# Antibody mutations against a Zixibacteria thioredoxin-like protein

The target is a thioredoxin-like fold domain-containing protein from unclassified candidate division Zixibacteria.

Target sequence: MARKIEVFTAGCPICTETLELVKSATKDCGCQVMEKRFVDKAYADEAKSYGIKAMPAIVVDGVLVYEGRPERKWAGAMLKL

Starting Fv, numbered sequentially along each chain: VH: EVQLQQSGPVLVKPGASVKISCKASGYDFLYYSIHWVRQSNGKSLEWIGRILPAPDIISYKHNFKDKASLTVDKSSSTAYMELHSLTSEDSAVYYCARTLLDYWGQGTTLTVSS VL: QAVVTQESALTTSPGETVTLTCRSSTGAITELNYVNWVQEKPDHLFTGLIAGTTDRLPGVPARFSGSLIGDKAALTITGAQTEDEAIYFCALYTNPQWVFGGGTKLTVL

Predicted structure:
């Protein structure tokens, strides 16, 4: 199942690692993974519209599923394809 | 309490390989990468590389990509760095540190001597 | 190829406020950068102090603070104590690596 996955990042080490984990978990699903850097005003506004209060944040098909440090089980569960 | 416990000091001859361990406790090992850093003779710190514990995403500084090999054992929450083809210029204290550099191992002194 | 530069040594006295600085060769350090501060005490005891330029890590005494001053990152110790005698490294994050400064040896007399 192809999903649209948005990863909001703030340029931190945890953000970088979260993006790498998401890309690894979705390499075989045909999912669209998009990094949205908070320094871009448009993406900062999108983050506010999702109610994002901590980076990194993961939005799957328009639903905020994670913010802050990912738990391993949580990252896998939210990306269930 | 977060702890990173490294293996003990190592004395080897040039050309040898060594494997340094870094056992993590007090946090969920899978949530954080382990970074490896060395300090030569009290000089500045030099970043070597980083490994995410699952699914083994690894990055090296360019000058270490043929020198170092990073692995993890998830079941024992232990990170490893193997150093290859050692020369006396590899003599240093080697550290593991958690992603944010907040917690560090105690260091492993490597001496490469003929 | 960034080079991160710190003062090589500073001397202060108990109760004084001291500021250590961290400069990058690639340009100004701004709020868009991620700079950490680490303390090295004898013998090889490394402890994180500040993450993300300003955020004090858990358990770190309140006298330590991180900030931006002009184009540099700064570590300020407000009311230095004798146990603060140590070497302080700044580290600039340049995904995926850390670039370390040369360290500042702080002497508290």
């Amino acid at each position: 199942m192809a999903r649209k996955i948005e990863v909001f990042t703030a340029g931190c080490p945890i953000c970088t690692e979260t993006l790498e984990l998401v890309k690894s978990a979705t390499k075989d699903c045909g999912c669209q993974v998009m990094e949205k850097r908070f320094v871009d005003k448009a993406y900062a506004d999108e983050a506010k519209s999702y109610g994002i209060k901590a980076m990194p944040a993961i939005v799957v098909d328009g639903v905020l599923v994670y913010e802050g440090r990912p738990e391993r089980k949580w990252a896998g569960a939210m990306l269930k394809l | 309490e977060v702890q990173l416990q490294q293996s003990g000091p190592v004395l080897v001859k040039p050309g040898a390989s060594v494997k340094i361990s870094c056992k993590a406790s007090g946090y969920d090992f899978l949530y954080y990468s382990i970074h490896w850093v060395r300090q030569s003779n009290g000089k500045s710190l030099e970043w070597i590389g980083r490994i995410l514990p699952a699914p083994d995403i690894i990055s090296y500084k360019h000058n270490f990509k043929d020198k170092a090999s990073l692995t993890v054992d998830k079941s024992s929450s232990t990170a490893y760095m193997e150093l290859h083809s050692l020369t006396s210029e590899d003599s240093a204290v080697y550290y593991c540190a958690r992603t944010l550099l907040d917690y560090w191992g105690q260091g492993t002194t490597l001496t490469v001597s003929s | 190829q960034a080079v991160v530069t710190q003062e090589s040594a500073l001397t202060t006295s108990p109760g004084e406020t001291v500021t250590l600085t961290c400069r990058s060769s690639t340009g100004a350090i701004t709020e868009l950068n991620y700079v950490n501060w680490v303390q090295e005490k004898p013998d090889h005891l490394f402890t994180g102090l500040i993450a993300g330029t300003t955020d004090r890590l858990p358990g770190v005494p309140a006298r330590f603070s991180g900030s931006l001053i002009g184009d540099k990152a700064a570590l300020t110790i407000t009311g230095a104590q004798t146990e603060d005698e140590a070497i302080y490294f700044c580290a600039l994050y340049t995904n995926p690596q850390w670039v370390f400064g040369g360290g500042t040896k702080l002497t508290v007399l």

All structures and binding changes here came from computer prediction, not from lab measurements.

## CDR-H2 and the light-chain loops

The first candidate combined heavy I57T with light N95Y. Ile57 had rested against target Glu20, and Asn95 against target Thr16. The pair was predicted to bind better than the start and became the baseline, the design to beat. Thr57 only grazed Glu20, while Tyr95 kept Thr16 and hydrogen-bonded to Glu20. Heavy Tyr31 also gained target Leu21, and heavy Leu52 gained Glu20. This comparison alone could not credit either mutation.

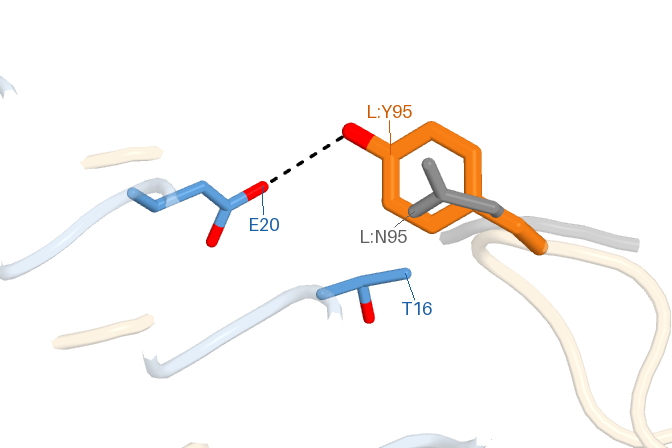
Light N95Y near target Thr16 and Glu20, with the old side chain gray, the new one orange and target residues blue. The close-ups each come from a single predicted structure, whose polar contacts are dashed; the discussion ignores those that don't recur across predictions.

Next came heavy D28Y with heavy L52K. Asp28 in CDR-H1 had touched target Arg72, and Leu52 in CDR-H2 had lain across target Glu17, Glu20 and Leu21. The candidate was predicted to bind far worse, and the model could not place it reliably. Losing an acid beside arginine or a hydrophobic contact with Leu21 could each have been responsible.

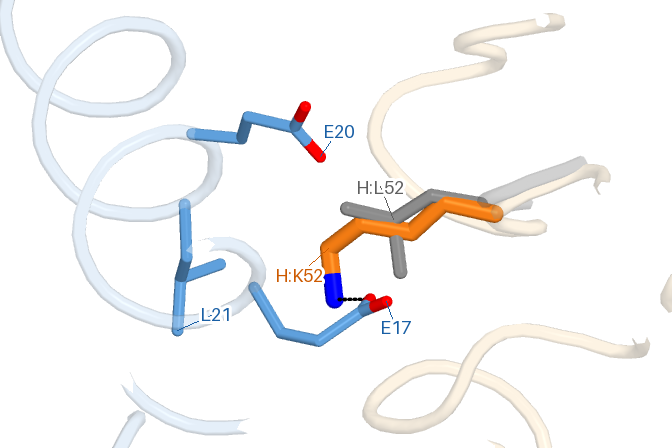
Heavy L52K with target Glu17, Glu20 and Leu21.

Heavy L52V shortened that same leucine, alongside light Y93W in CDR-L3. Tyr93 had contacted target Cys12 and Pro13 and hydrogen-bonded to Thr16. This combination underperformed badly in silico, with no dependable binding geometry. Valine has less reach, and tryptophan is bulkier and lacks the hydroxyl, so either might have spoiled the fit.

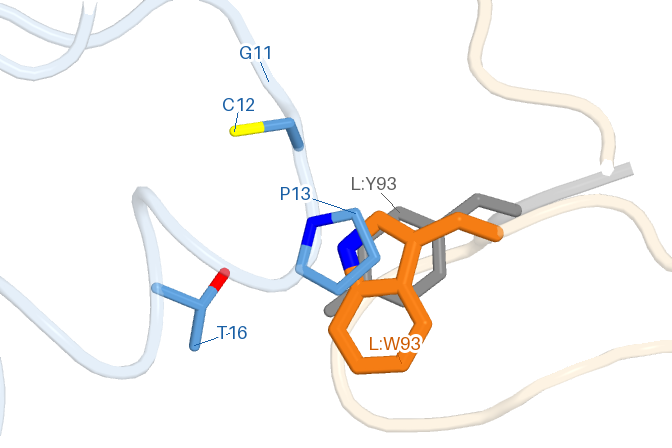
Light Y93W with target Gly11, Cys12, Pro13 and Thr16.

Light Y34K replaced a CDR-L1 ring that had sat against target Cys12 and Pro13. It was predicted to diminish binding sharply, and the complex became uncertain. A flexible, charged lysine was probably a poor substitute for an aromatic face on this nonpolar patch.

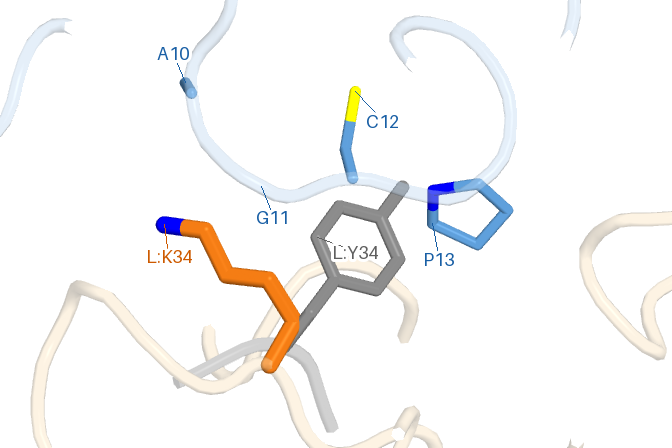
Light Y34K with target Ala10, Gly11, Cys12 and Pro13.

Heavy L52R and heavy T57H changed both the leucine spanning target Glu17, Glu20 and Leu21 and the threonine just brushing Glu20. By the model, this candidate was less likely to bind. No trustworthy arrangement emerged. Nearby glutamates might seem to invite a positive charge, but neither candidate with one at position 52 helped, though both carried a second mutation.

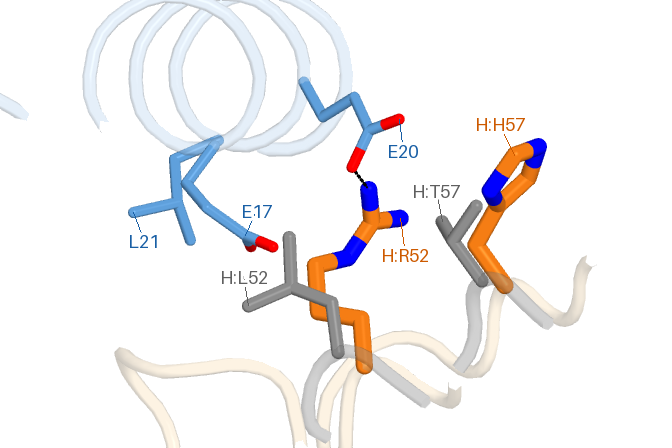
Heavy L52R and T57H with target Glu17, Glu20 and Leu21.

Heavy P55L altered a CDR-H2 proline nestled against target Leu21 and Ser24. The result was predicted to bind worse. Leu55 kept both contacts and reached Glu20, but heavy Leu52 lost Glu17. Proline restricts the backbone, so it may have held the loop in a shape that suited Leu52.

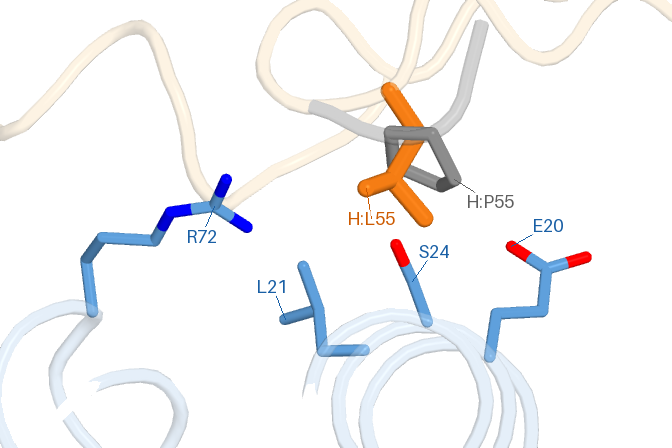
Heavy P55L with target Glu20, Leu21, Ser24 and Arg72.

## CDR-H1, CDR-L1 and CDR-H3

Heavy Y31Q and light Y34M were tried together. Tyr31 had leaned on target Leu21, Arg72 and Lys73, with a backbone hydrogen bond to Arg72, while Tyr34 had covered target Cys12 and Pro13. The candidate was far less likely to bind, by the model, which found no convincing docking for it. Both mutations removed broad aromatic surfaces, a plausible cause, but their effects could not be separated.

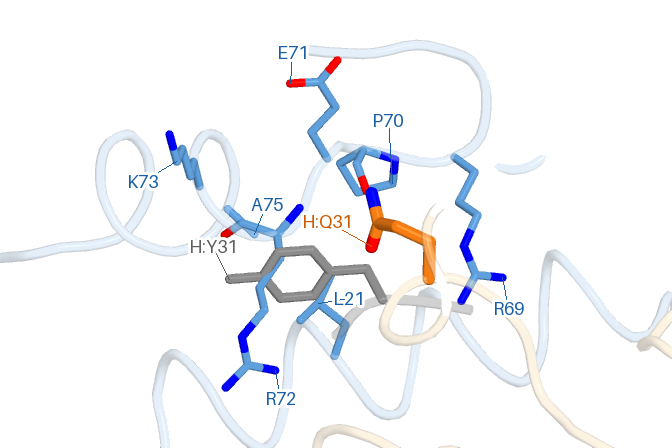
Heavy Y31Q with target Leu21, Arg69 through Lys73, and Ala75.

In CDR-H3, heavy L100Y enlarged a residue that had touched target Pro13 and Ile14. It underperformed the baseline in silico. Tyr100 retained only Ile14, suggesting that the long ring fitted this hydrophobic spot less well than compact leucine.

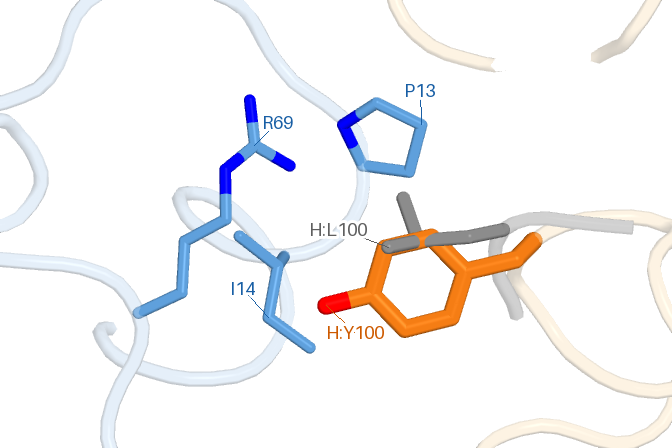
Heavy L100Y with target Pro13, Ile14 and Arg69.

Heavy S33D and heavy T99D replaced two hydrogen-bond partners of target Glu17. Ser33 had also bound it through the backbone, and Thr99 had additionally rested on target Pro13, Ile14 and Glu17. Predicted binding was much worse, and the antibody's placement was unreliable. Exchanging hydroxyl donors for negative charges beside a glutamate probably turned attraction into repulsion, although neither mutation was tested alone.

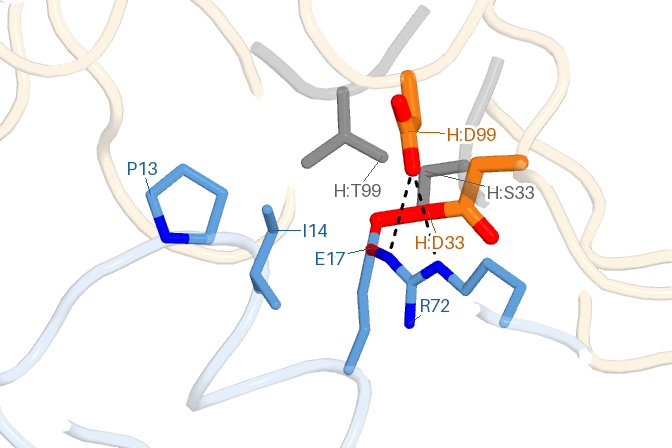
Heavy T99D and S33D with target Pro13, Ile14, Glu17 and Arg72.

Light Y34R revisited the tyrosine over target Cys12 and Pro13. This mutation was predicted to diminish binding. Arg34 still reached Cys12 but lost Pro13. As with lysine, the likely problem was the missing ring, since aromatic faces stack well against proline.

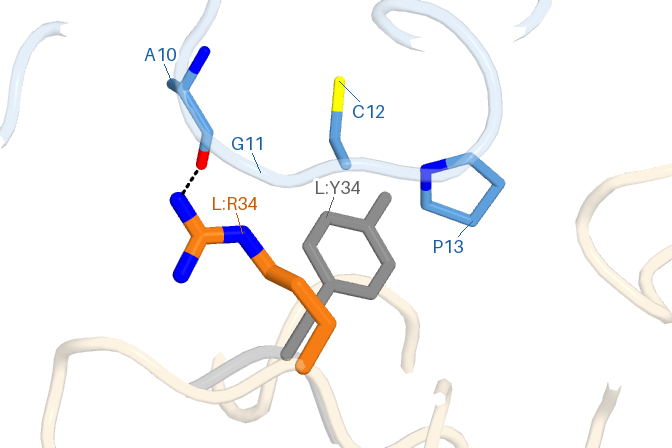
Light Y34R with target Ala10, Gly11, Cys12 and Pro13.

Heavy Y32F removed the hydroxyl from a CDR-H1 tyrosine that had only skimmed target Glu17, Arg69 and Arg72. It performed about the same in silico, so the baseline stayed. Phe32 settled against target Ile14, but apparently neither that contact nor the hydroxyl mattered much on balance.

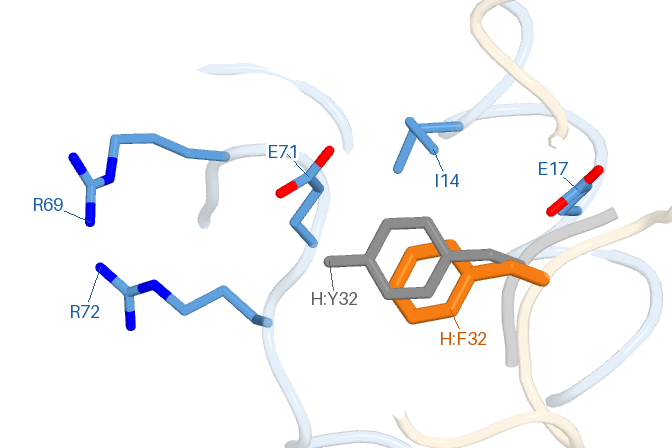
Heavy Y32F with target Ile14, Glu17, Arg69, Glu71 and Arg72.

## Around target Thr16, Ile14, Glu20 and Arg72

Light Y95N restored the original asparagine, removing the tyrosine that had touched target Thr16 and hydrogen-bonded to Glu20. The reversal was predicted to boost binding and became the baseline. Asn95 both contacted and hydrogen-bonded to Thr16, and heavy Thr57 now lay against Glu20. The small amide seemed to suit this position better. Since this design differed from the start only by heavy I57T, that mutation could now be credited with the earlier gain, perhaps because polar threonine suited Glu20 better than isoleucine.

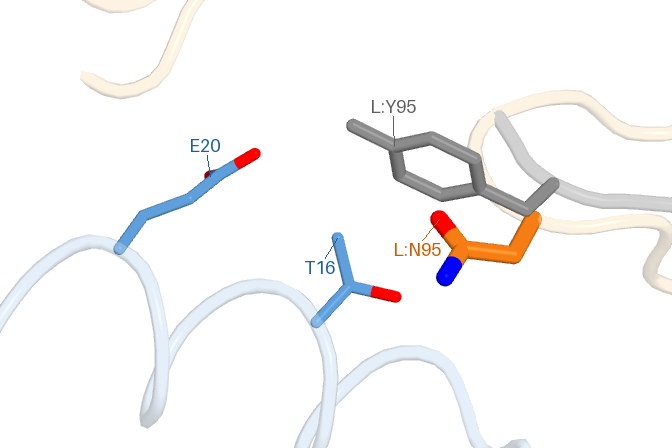
Light Y95N with target Thr16 and Glu20.

Heavy L100R put a charge in place of the leucine touching target Pro13 and Ile14. The candidate was predicted to bind worse. Arg100 kept only Ile14, and heavy Tyr32 shifted from target Arg72 to Glu71. Like tyrosine, arginine was probably too long and polar for this spot.

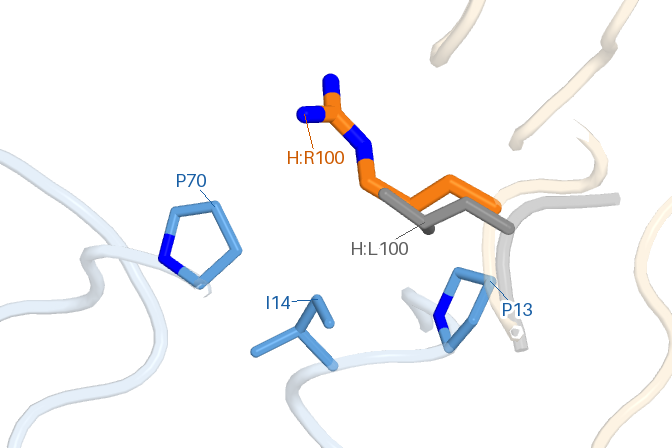
Heavy L100R with target Pro13, Ile14 and Pro70.

Heavy R50N removed the CDR-H2 arginine that had formed a salt bridge with target Glu20. The model rated it less likely to bind. Asn50 made no consistent target contact, and heavy Leu52 lost Glu20 too, although heavy Tyr32 gained a hydrogen bond to the target's Arg72 backbone. Asparagine presumably lacked both the reach and the charge needed.

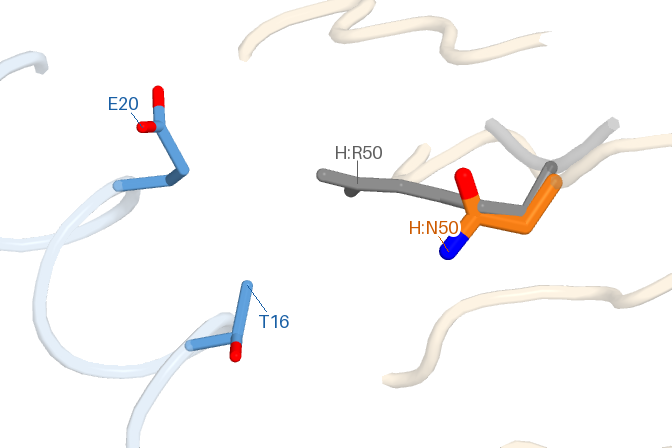
Heavy R50N with target Thr16 and Glu20.

Heavy Y32T shrank a tyrosine that, in this baseline, had rested on target Arg72 and hydrogen-bonded to the Pro70 backbone. It outperformed the baseline in silico and was kept. Thr32 hydrogen-bonded to Arg72. Given that phenylalanine had made little difference, the gain plausibly came from replacing the ring with a short polar side chain.

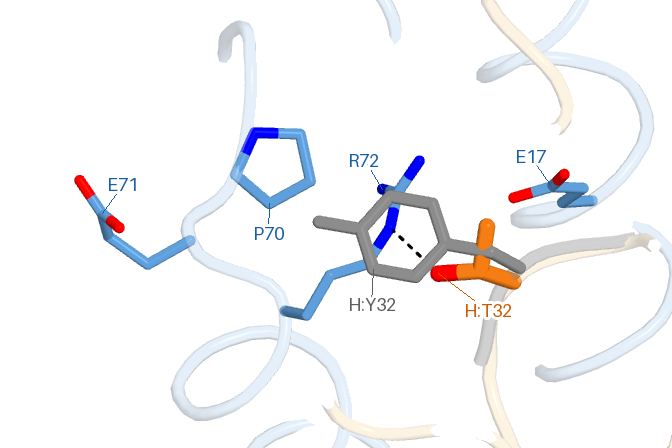
Heavy Y32T with target Glu17, Pro70, Glu71 and Arg72.

## The interface as a whole

The best design carried heavy Y32T and heavy I57T with the original light chain. It was predicted to bind far better than the start, though the modelled interface was only moderately confident.

Final Fv: VH: EVQLQQSGPVLVKPGASVKISCKASGYDFLYTSIHWVRQSNGKSLEWIGRILPAPDTISYKHNFKDKASLTVDKSSSTAYMELHSLTSEDSAVYYCARTLLDYWGQGTTLTVSS VL: QAVVTQESALTTSPGETVTLTCRSSTGAITELNYVNWVQEKPDHLFTGLIAGTTDRLPGVPARFSGSLIGDKAALTITGAQTEDEAIYFCALYTNPQWVFGGGTKLTVL

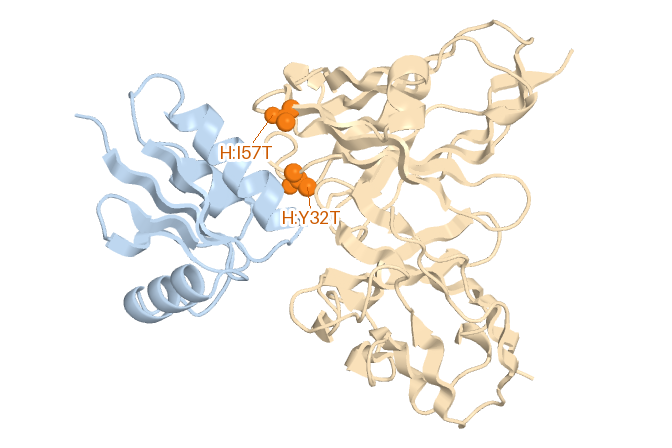
The final complex, with the target pale blue, the binder pale orange and side chains that differ from the start as orange spheres.

Around target Cys12, Pro13 and Ile14, the predictions favored nonpolar cover from light Tyr34, Tyr93 and Trp98 and compact heavy Leu100. Along the same helix they favored polar partners: light Tyr93 and Asn95 for Thr16, heavy Ser33 and Thr99 for Glu17, and heavy Arg50 and Thr57 for Glu20. Heavy Tyr31, Leu52 and Pro55 covered target Leu21. Farther along the target, Arg72 suited small, polar heavy Thr32, and Arg69 formed a salt bridge with light Asp55, a position never varied.

The predictions argued against long positive side chains at light 34, bulk at heavy 100 or light 95, and losing heavy Arg50 or Pro55. Acids facing target Glu17 and replacements for heavy Leu52 also looked unfavorable, though that evidence came only from paired mutations.